Biochemist: The target is a CMP/dCMP-type deaminase domain-containing protein, possibly just one domain of it: MNDQGKQFLKLAIEQAKKSVEQGGFPAGAVIVKDGKIVSKAVSIGFIHNDPSGHAETAAIREACKSLKTVNLEDAVMYESIECCVMCFSVAYWAGVSKIVYACKKTPEMVAKHYYEGTTNNLTLNNENNRQIELVFASEFEQESLKVIQDWESQGGFNKK

The starting design is a 63-residue minibinder: VTINGIDVSGFTDEALSYLEVFLKFLDDDFFDYYDKGDDDDFFDKYNEARDYLSDNFGLTFDA

The predicted pose of the binder on its target:
Amino acid sequence: MNDQGKQFLKLAIEQAKKSVEQGGFPAGAVIVKDGKIVSKAVSIGFIHNDPSGHAETAAIREACKSLKTVNLEDAVMYESIECCVMCFSVAYWAGVSKIVYACKKTPEMVAKHYYEGTTNNLTLNNENNRQIELVFASEFEQESLKVIQDWESQGGFNKK
Amino acid sequence: VTINGIDVSGFTDEALSYLEVFLKFLDDDFFDYYDKGDDDDFFDKYNEARDYLSDNFGLTFDA
């Protein structure tokens, strides 16, 4: 990952921090096309009463609105935490070419209901008619996990 | 004269201003000091800087 890509991923982690400040789940996403930041988003589902309002889906919707297209071919999505099945599929239908993520889904996260289940995105990707390039940026995982841990220390889903 | 490997000989004040914005985003500590309250304005300027540098000086960046 080049220096710009590292900064885009850090920006996604900053969006995760902003999400927590706004009372949301610690997830952030940034859509980049032609090296330009097209959109950035936090988790907004609780604000809009929208169960699909994950950071990734919100970022993709905004990018499509901004570019006036349903096709984000050659776009890269940077995300603070690995997609759930819903957001991965939204990225597929949007034509996203590459996803870079800072933090892997774990069985512990599934047990805590941060994810719908145990589906592996690499397996799902291989079964699809078109593959998205998936890149785990492990050097940023501890930074992203800290955002999740701070949110959990504040009560997580039970924060009042 | 070069800045971060970019020959800036003959850059106008405008070109140097765009280069400064682009390089500021690439600083390792950028997220330690940028003002999050005004960040939307900064990222719009970053996008402008990227286009300006590419269009006027042929600087290319990974897609």

Where do they meet?

Structural biologist: The target offers a helical face, where hydrophobic Phe8 and Leu11 lie among polar Gln4, Gln7, Lys10 and Glu14. Beside it, a loop carrying Asp34 and Gly35 leads into a strand with Lys36, Ile37 and Lys40. The binder covers this site with two helices and adjoining loops. All structures and outcomes here are computed, not measured.

Biochemist: Imagine a mutant that differs from the start only by F25Y. How would its affinity compare?

Structural biologist: It is predicted to be far lower. Phe25, in the binder's first helix, rests against target Gln7 and Phe8, and its backbone hydrogen-bonds to Gln7. With tyrosine, no reliable complex emerges. Perhaps the added hydroxyl finds neither room nor a partner.

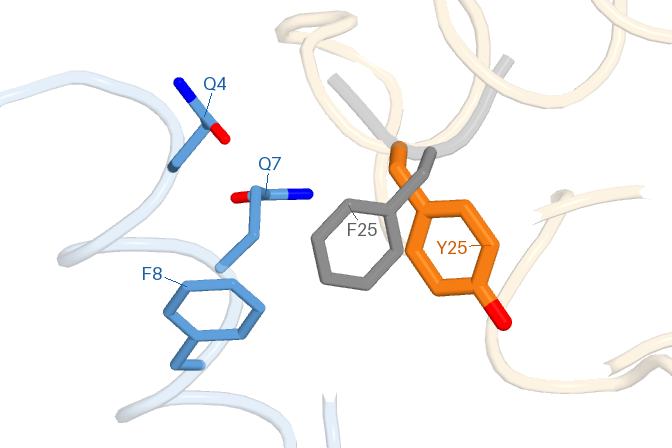
F25Y overlaid on the earlier pose, with the old side chain gray, the new one orange, and target Gln4, Gln7 and Phe8 blue. Dashes in these pictures mark polar contacts in a single prediction; only those that persist from model to model count as bonds in the text.

Biochemist: Would you rate F31K/Y34T as positive, negative or null for affinity?

Structural biologist: Strongly negative, by prediction. Both positions lie in the loop between the binder's helices, where Phe31 contacts target Gln7, Lys10, Leu11 and Glu14, and Tyr34 grazes Leu11 and Glu14. The mutant cannot be placed with confidence. Losing aromatic cover over Leu11 may be why, though neither swap can be blamed alone.

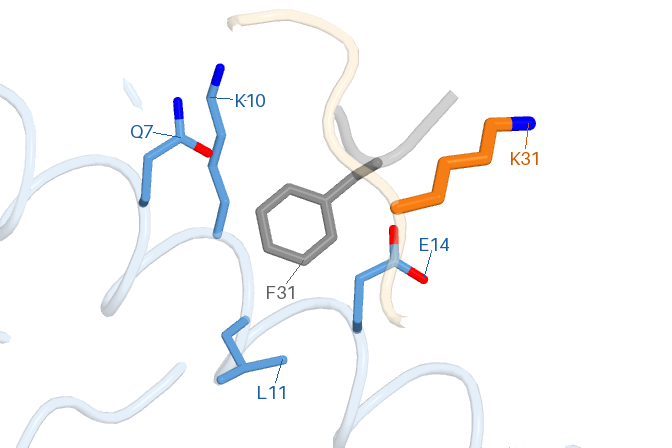
F31K beside target Gln7, Lys10, Leu11 and Glu14.

Biochemist: Rank N47D/D51E against the running best. Which binds more strongly?

Structural biologist: The running best, still the starting design, by a wide predicted margin. In the binder's second helix, Asn47 touches target Lys36 and hydrogen-bonds to the backbone of target Ile37, while Asp51 forms a salt bridge with that lysine. The mutant has no dependable pose. Glutamate keeps the charge at 51, so I suspect position 47, but this pair cannot settle it.

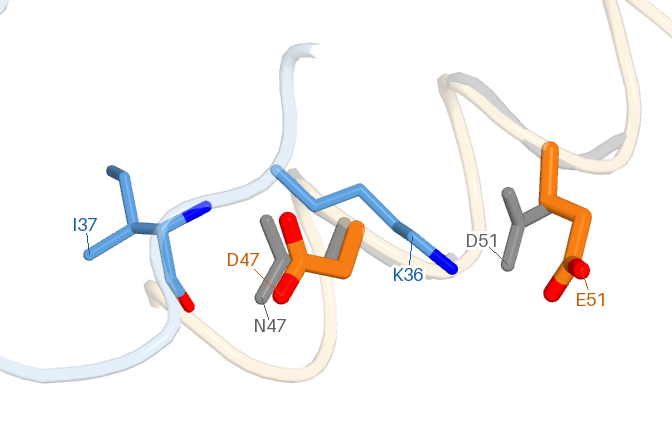
N47D/D51E overlaid on the earlier pose, with target Lys36 and Ile37.

Biochemist: I'm worried F43L/D62S might wreck binding. Should I be?

Structural biologist: No, predicted binding stays about the same. In the second helix, leucine reaches target Leu11, Ile37 and Lys40 just as Phe43 does, suggesting the ring is dispensable. In the binder's tail, Ser62 makes a backbone hydrogen bond to target Asn2, which Asp62 only brushes. With no clear gain, neither swap is kept.

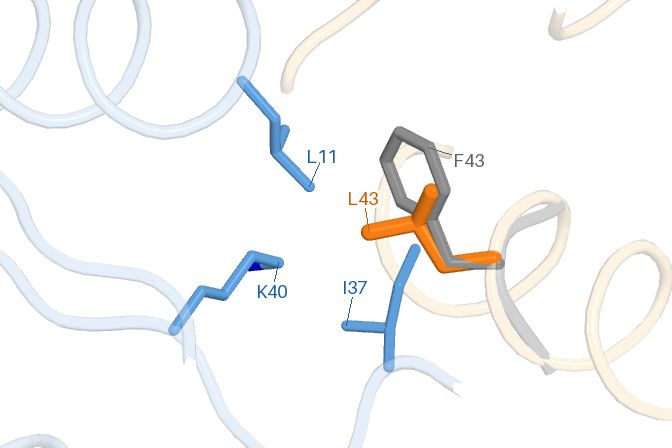
F43L among target Leu11, Ile37 and Lys40.

Biochemist: Does binding survive L26P intact?

Structural biologist: No, it is predicted to weaken sharply. Binder Leu26 sits in the first helix against target Gln4, and the proline mutant finds no convincing placement. Proline lacks a backbone NH and may distort the helix, disturbing its neighbours' hydrogen bonds to target Gln7.

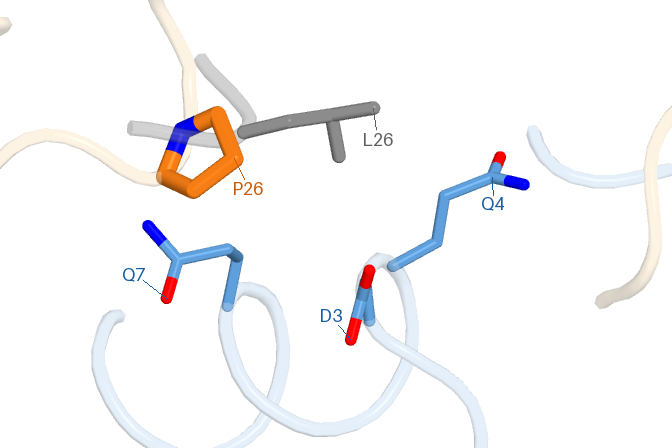
L26P overlaid on the earlier pose, with target Asp3, Gln4 and Gln7.

Biochemist: Does L26F reduce affinity?

Structural biologist: Yes, computed affinity decreases. The ring reaches target Gln7 as well as Gln4, but binder Phe22 loses Gln4, Phe31 loses Gln7, and Asp27 loses its backbone hydrogen bond to Gln7. The extra bulk seems to displace its neighbours, outweighing some new contacts farther along the target helix.

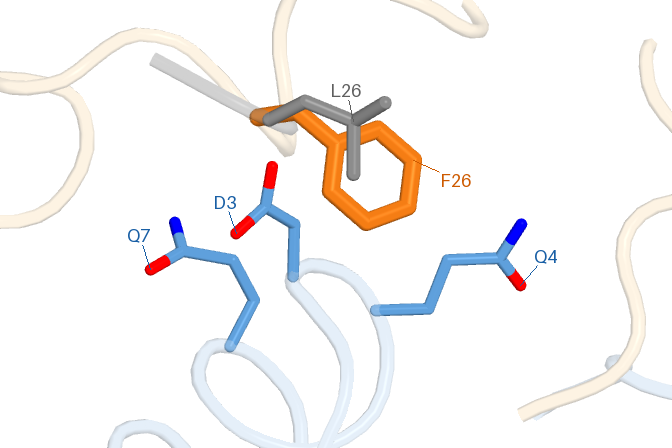
L26F beside target Asp3, Gln4 and Gln7.

Biochemist: Suppose the only difference is F31Y. How would affinity compare?

Structural biologist: It is expected to be roughly unchanged. Tyrosine preserves this loop position's packing against target Gln7, Lys10, Leu11 and Glu14, and adds a hydrogen bond to the Gln7 backbone. That bond may merely repay the cost of taking the hydroxyl out of water. The binder keeps Phe31.

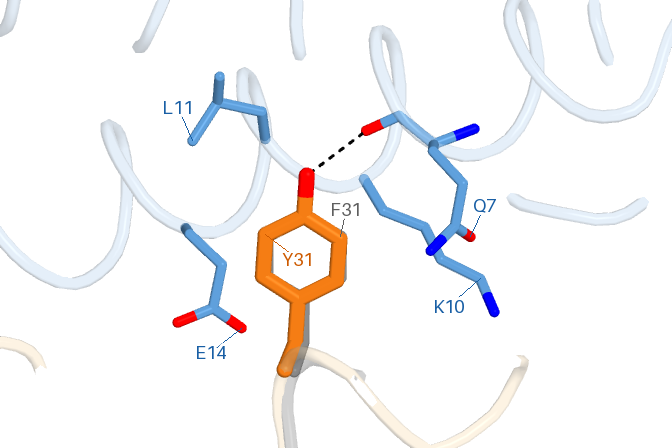
F31Y with target Gln7, Lys10, Leu11 and Glu14.

Biochemist: Is N47D alone positive, negative or null?

Structural biologist: Very negative in the prediction, so this swap could account for the result with N47D/D51E. Again, no trustworthy complex emerges. Binder Asn47 probably donates its hydrogen bond to the backbone carbonyl of target Ile37. Aspartate has nearly the same shape but cannot donate, and would put a negative charge beside that oxygen.

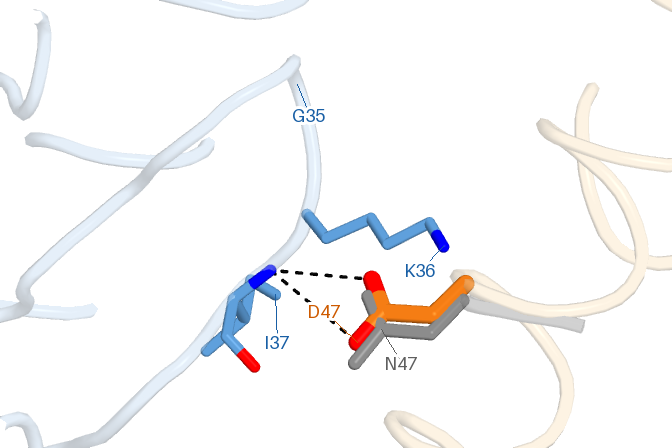
N47D beside target Gly35, Lys36 and Ile37.

Biochemist: Which binds more strongly, D51P or the running best?

Structural biologist: Neither; they are modelled as equivalent, and the swap is not kept. Proline gives up binder Asp51's salt bridge and scarcely reaches target Lys36, so that bridge apparently contributes little. The contacts don't explain why the second helix tolerates proline here.

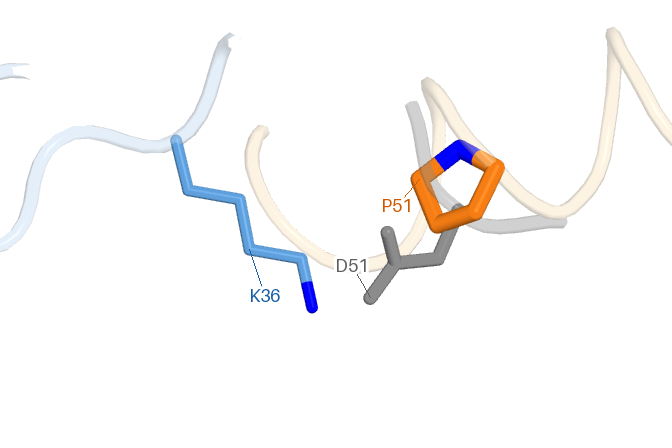
D51P beside target Lys36.

Biochemist: Should I worry about N47L?

Structural biologist: Yes, binding is predicted to worsen greatly. Leucine is close to asparagine in size, but its side chain cannot hydrogen-bond to the backbone of target Ile37, and the mutant has no reliable pose. Since both charged and hydrophobic replacements fare badly, the amide itself seems important.

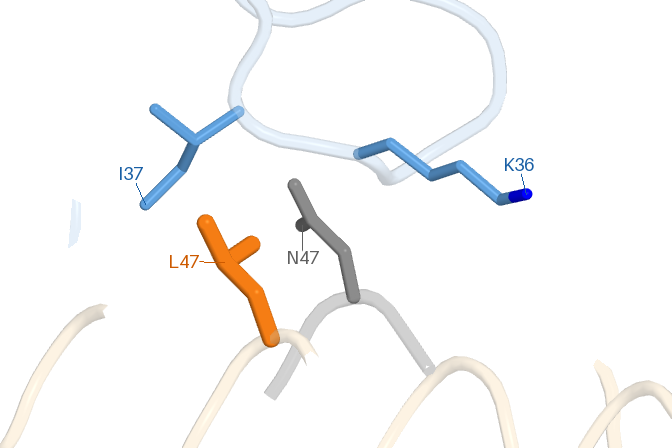
N47L with target Lys36 and Ile37.

Biochemist: Does binding come through L16Y/G37D intact?

Structural biologist: Yes, and it is predicted to improve, making this the running best. Position 16, in the first helix, has no consistent target contact before or after. In the binder's loop, Gly37 has none either, and Asp37 lands near target Glu21, a like charge. Elsewhere, binder Phe25 and Tyr34 gain packing against target Leu11, and Tyr34 against Glu14. Meanwhile, binder Lys36 loses its salt bridge to Glu14, and Arg50 its hydrogen bond to the backbone of target Asp34. The benefit may come indirectly from better seating on Leu11, and neither swap can take sole credit.

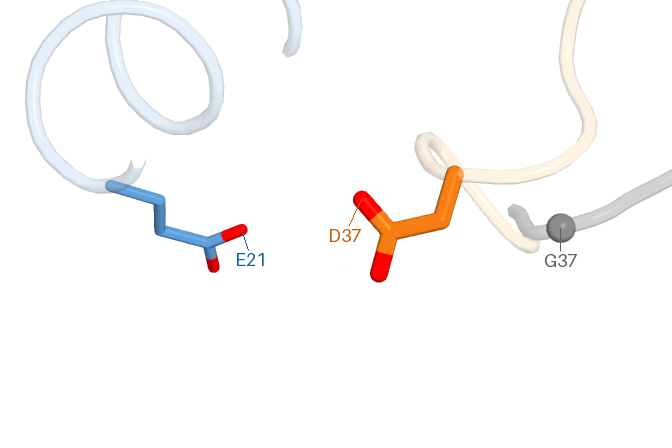
G37D near target Glu21.

Biochemist: On that background, does L26Y reduce affinity?

Structural biologist: Yes, predicted affinity falls. Binder Leu26 now touches target Asp3 and Gln4, and tyrosine adds Gln7. However, Gln4 loses its packing with binder Phe22 and its hydrogen bond with Tyr46, while Gln7 loses its bond to the backbone of binder Asp27. This looks like crowding again.

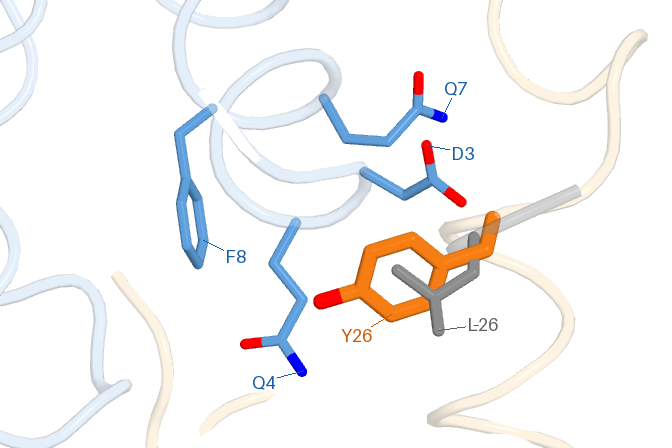
L26Y with target Asp3, Gln4, Gln7 and Phe8.

Biochemist: Imagine L26F on this same running best. How would it compare?

Structural biologist: Its modelled affinity is lower here too. The ring trades target Asp3 for Gln7 while keeping Gln4, and binder Phe25 and Tyr34 come off target Leu11. Binder Phe22 loses Gln4, as it does with every aromatic swap at 26, which suggests leucine fits without displacing it.

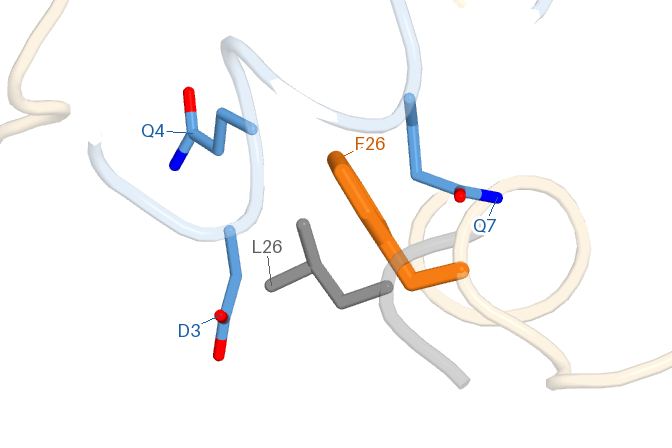
L26F near target Asp3, Gln4 and Gln7.

Biochemist: How do you rate D40S for affinity?

Structural biologist: Negative, according to the prediction. Asp40, in the binder's second helix, forms a salt bridge with target Lys40, whereas short, neutral serine makes no lasting contact. Binder Phe25 and Tyr34 also lose target Leu11, so the charge pair may help seat the surrounding interface.

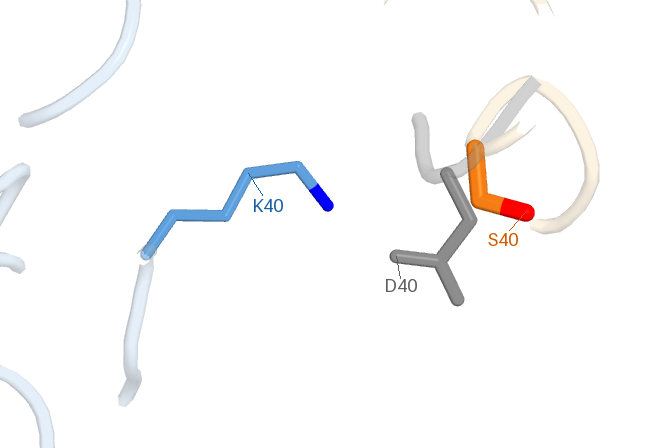
D40S beside target Lys40.

Biochemist: Rank R50V against the running best.

Structural biologist: The mutant is predicted to bind more strongly and becomes the running best. From the second helix, Arg50 lies against target Gly35 and hydrogen-bonds to its backbone and to target Gln4. Valine drops those bonds and nestles against target Gly35 and Lys36. Some contacts elsewhere go too, including binder Phe25 on target Leu11. Plausibly, a compact, neutral side chain suits this spot better than a flexible, positive one beside a lysine.

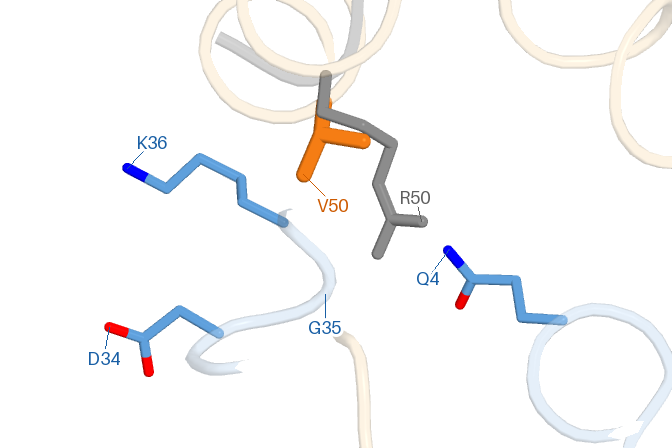
R50V with target Gln4, Asp34, Gly35 and Lys36.

Biochemist: Should I be concerned that A63V might spoil binding?

Structural biologist: No, it is expected to leave binding much as it is. Ala63, at the binder's C-terminus, touches target Phe8. Valine adds packing against target Gln4 and a backbone hydrogen bond to target Lys98, but contacts from a potentially mobile chain end may be worth little. Alanine stays.

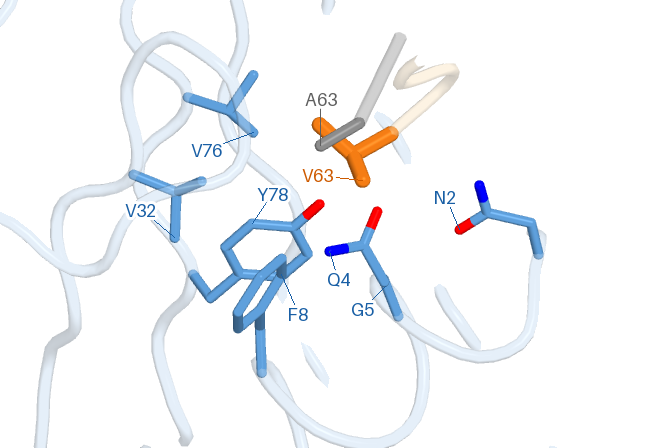
A63V with nearby target residues, including Gln4, Phe8, Val32, Val76 and Tyr78.

Biochemist: Does binding survive D27S?

Structural biologist: Yes, it is predicted to stay intact, though with no gain to carry forward. This binder loop residue hydrogen-bonds to target Gln7 through its backbone, and serine does the same, which probably explains the tolerance.

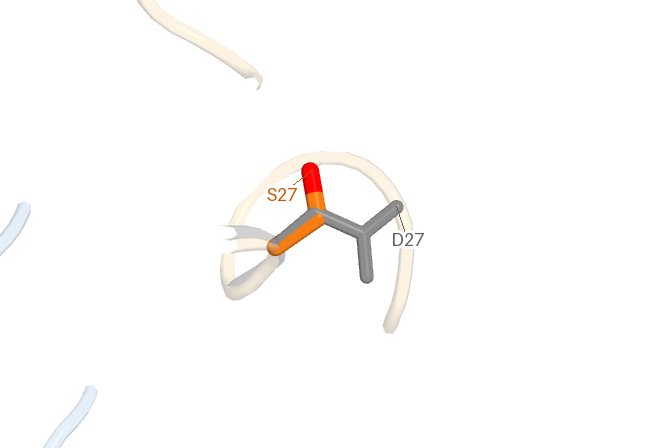
D27S, with no target residue close enough to be drawn.

Biochemist: Does combining them as D27S/A63V reduce affinity?

Structural biologist: No, computed affinity holds steady. Binder Ser27 keeps the backbone bond to target Gln7, and Val63 again reaches target Gln4, Phe8 and Lys98. The swaps appear as neutral together as apart, and neither is kept.

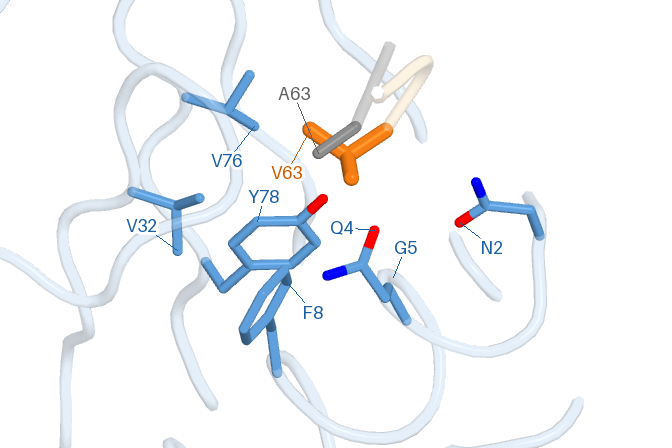
A63V in the D27S/A63V mutant, with target residues including Gln4, Phe8, Val32, Val76 and Tyr78.

Biochemist: Which design is best overall?

Structural biologist: The one carrying L16Y/G37D/R50V, which has a confidently modelled interface and is predicted to bind far better than the start: VTINGIDVSGFTDEAYSYLEVFLKFLDDDFFDYYDKDDDDDFFDKYNEAVDYLSDNFGLTFDA

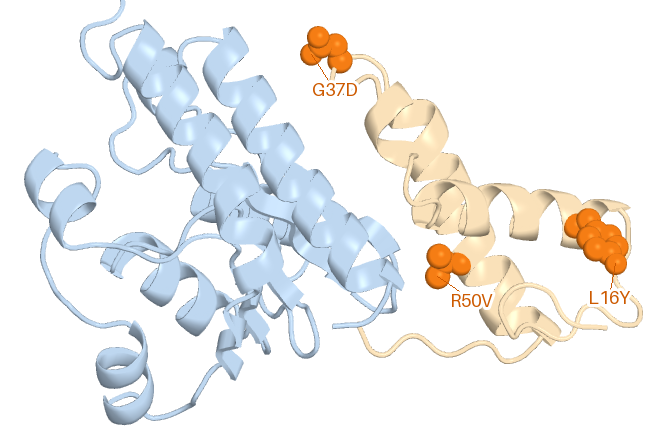
The whole final complex, with the target pale blue, the binder pale orange and the side chains that differ from the start as orange spheres.

Biochemist: So what does this target want from a binder?

Structural biologist: The predictions favor hydrophobic cover along the target helix, around Phe8 and Leu11. On the binder, that means phenylalanine at 25, phenylalanine or tyrosine at 31, and phenylalanine or apparently leucine at 43, with Tyr34 probably helping. Leucine is preferred at 26, where it lets Phe22 reach target Gln4 and the backbone of residue 27 reach target Gln7.

Along the target's strand and adjoining loop, they favor binder Asn47 bonded to the backbone of target Ile37, compact valine at 50 against target Gly35 and Lys36, and an acidic side chain near target Lys40. Aspartate is preferred to serine at binder position 40, although neighbouring Asp39 makes that salt bridge in the final design. Binder Tyr16 and Asp37 are favored as a pair, for uncertain reasons, while positions 27, 51, 62 and 63 tolerate the swaps tried.

The predictions argue against tyrosine at 25, proline or an aromatic ring at 26, removing the rings at 31 and 34 together, and giving up the amide at 47.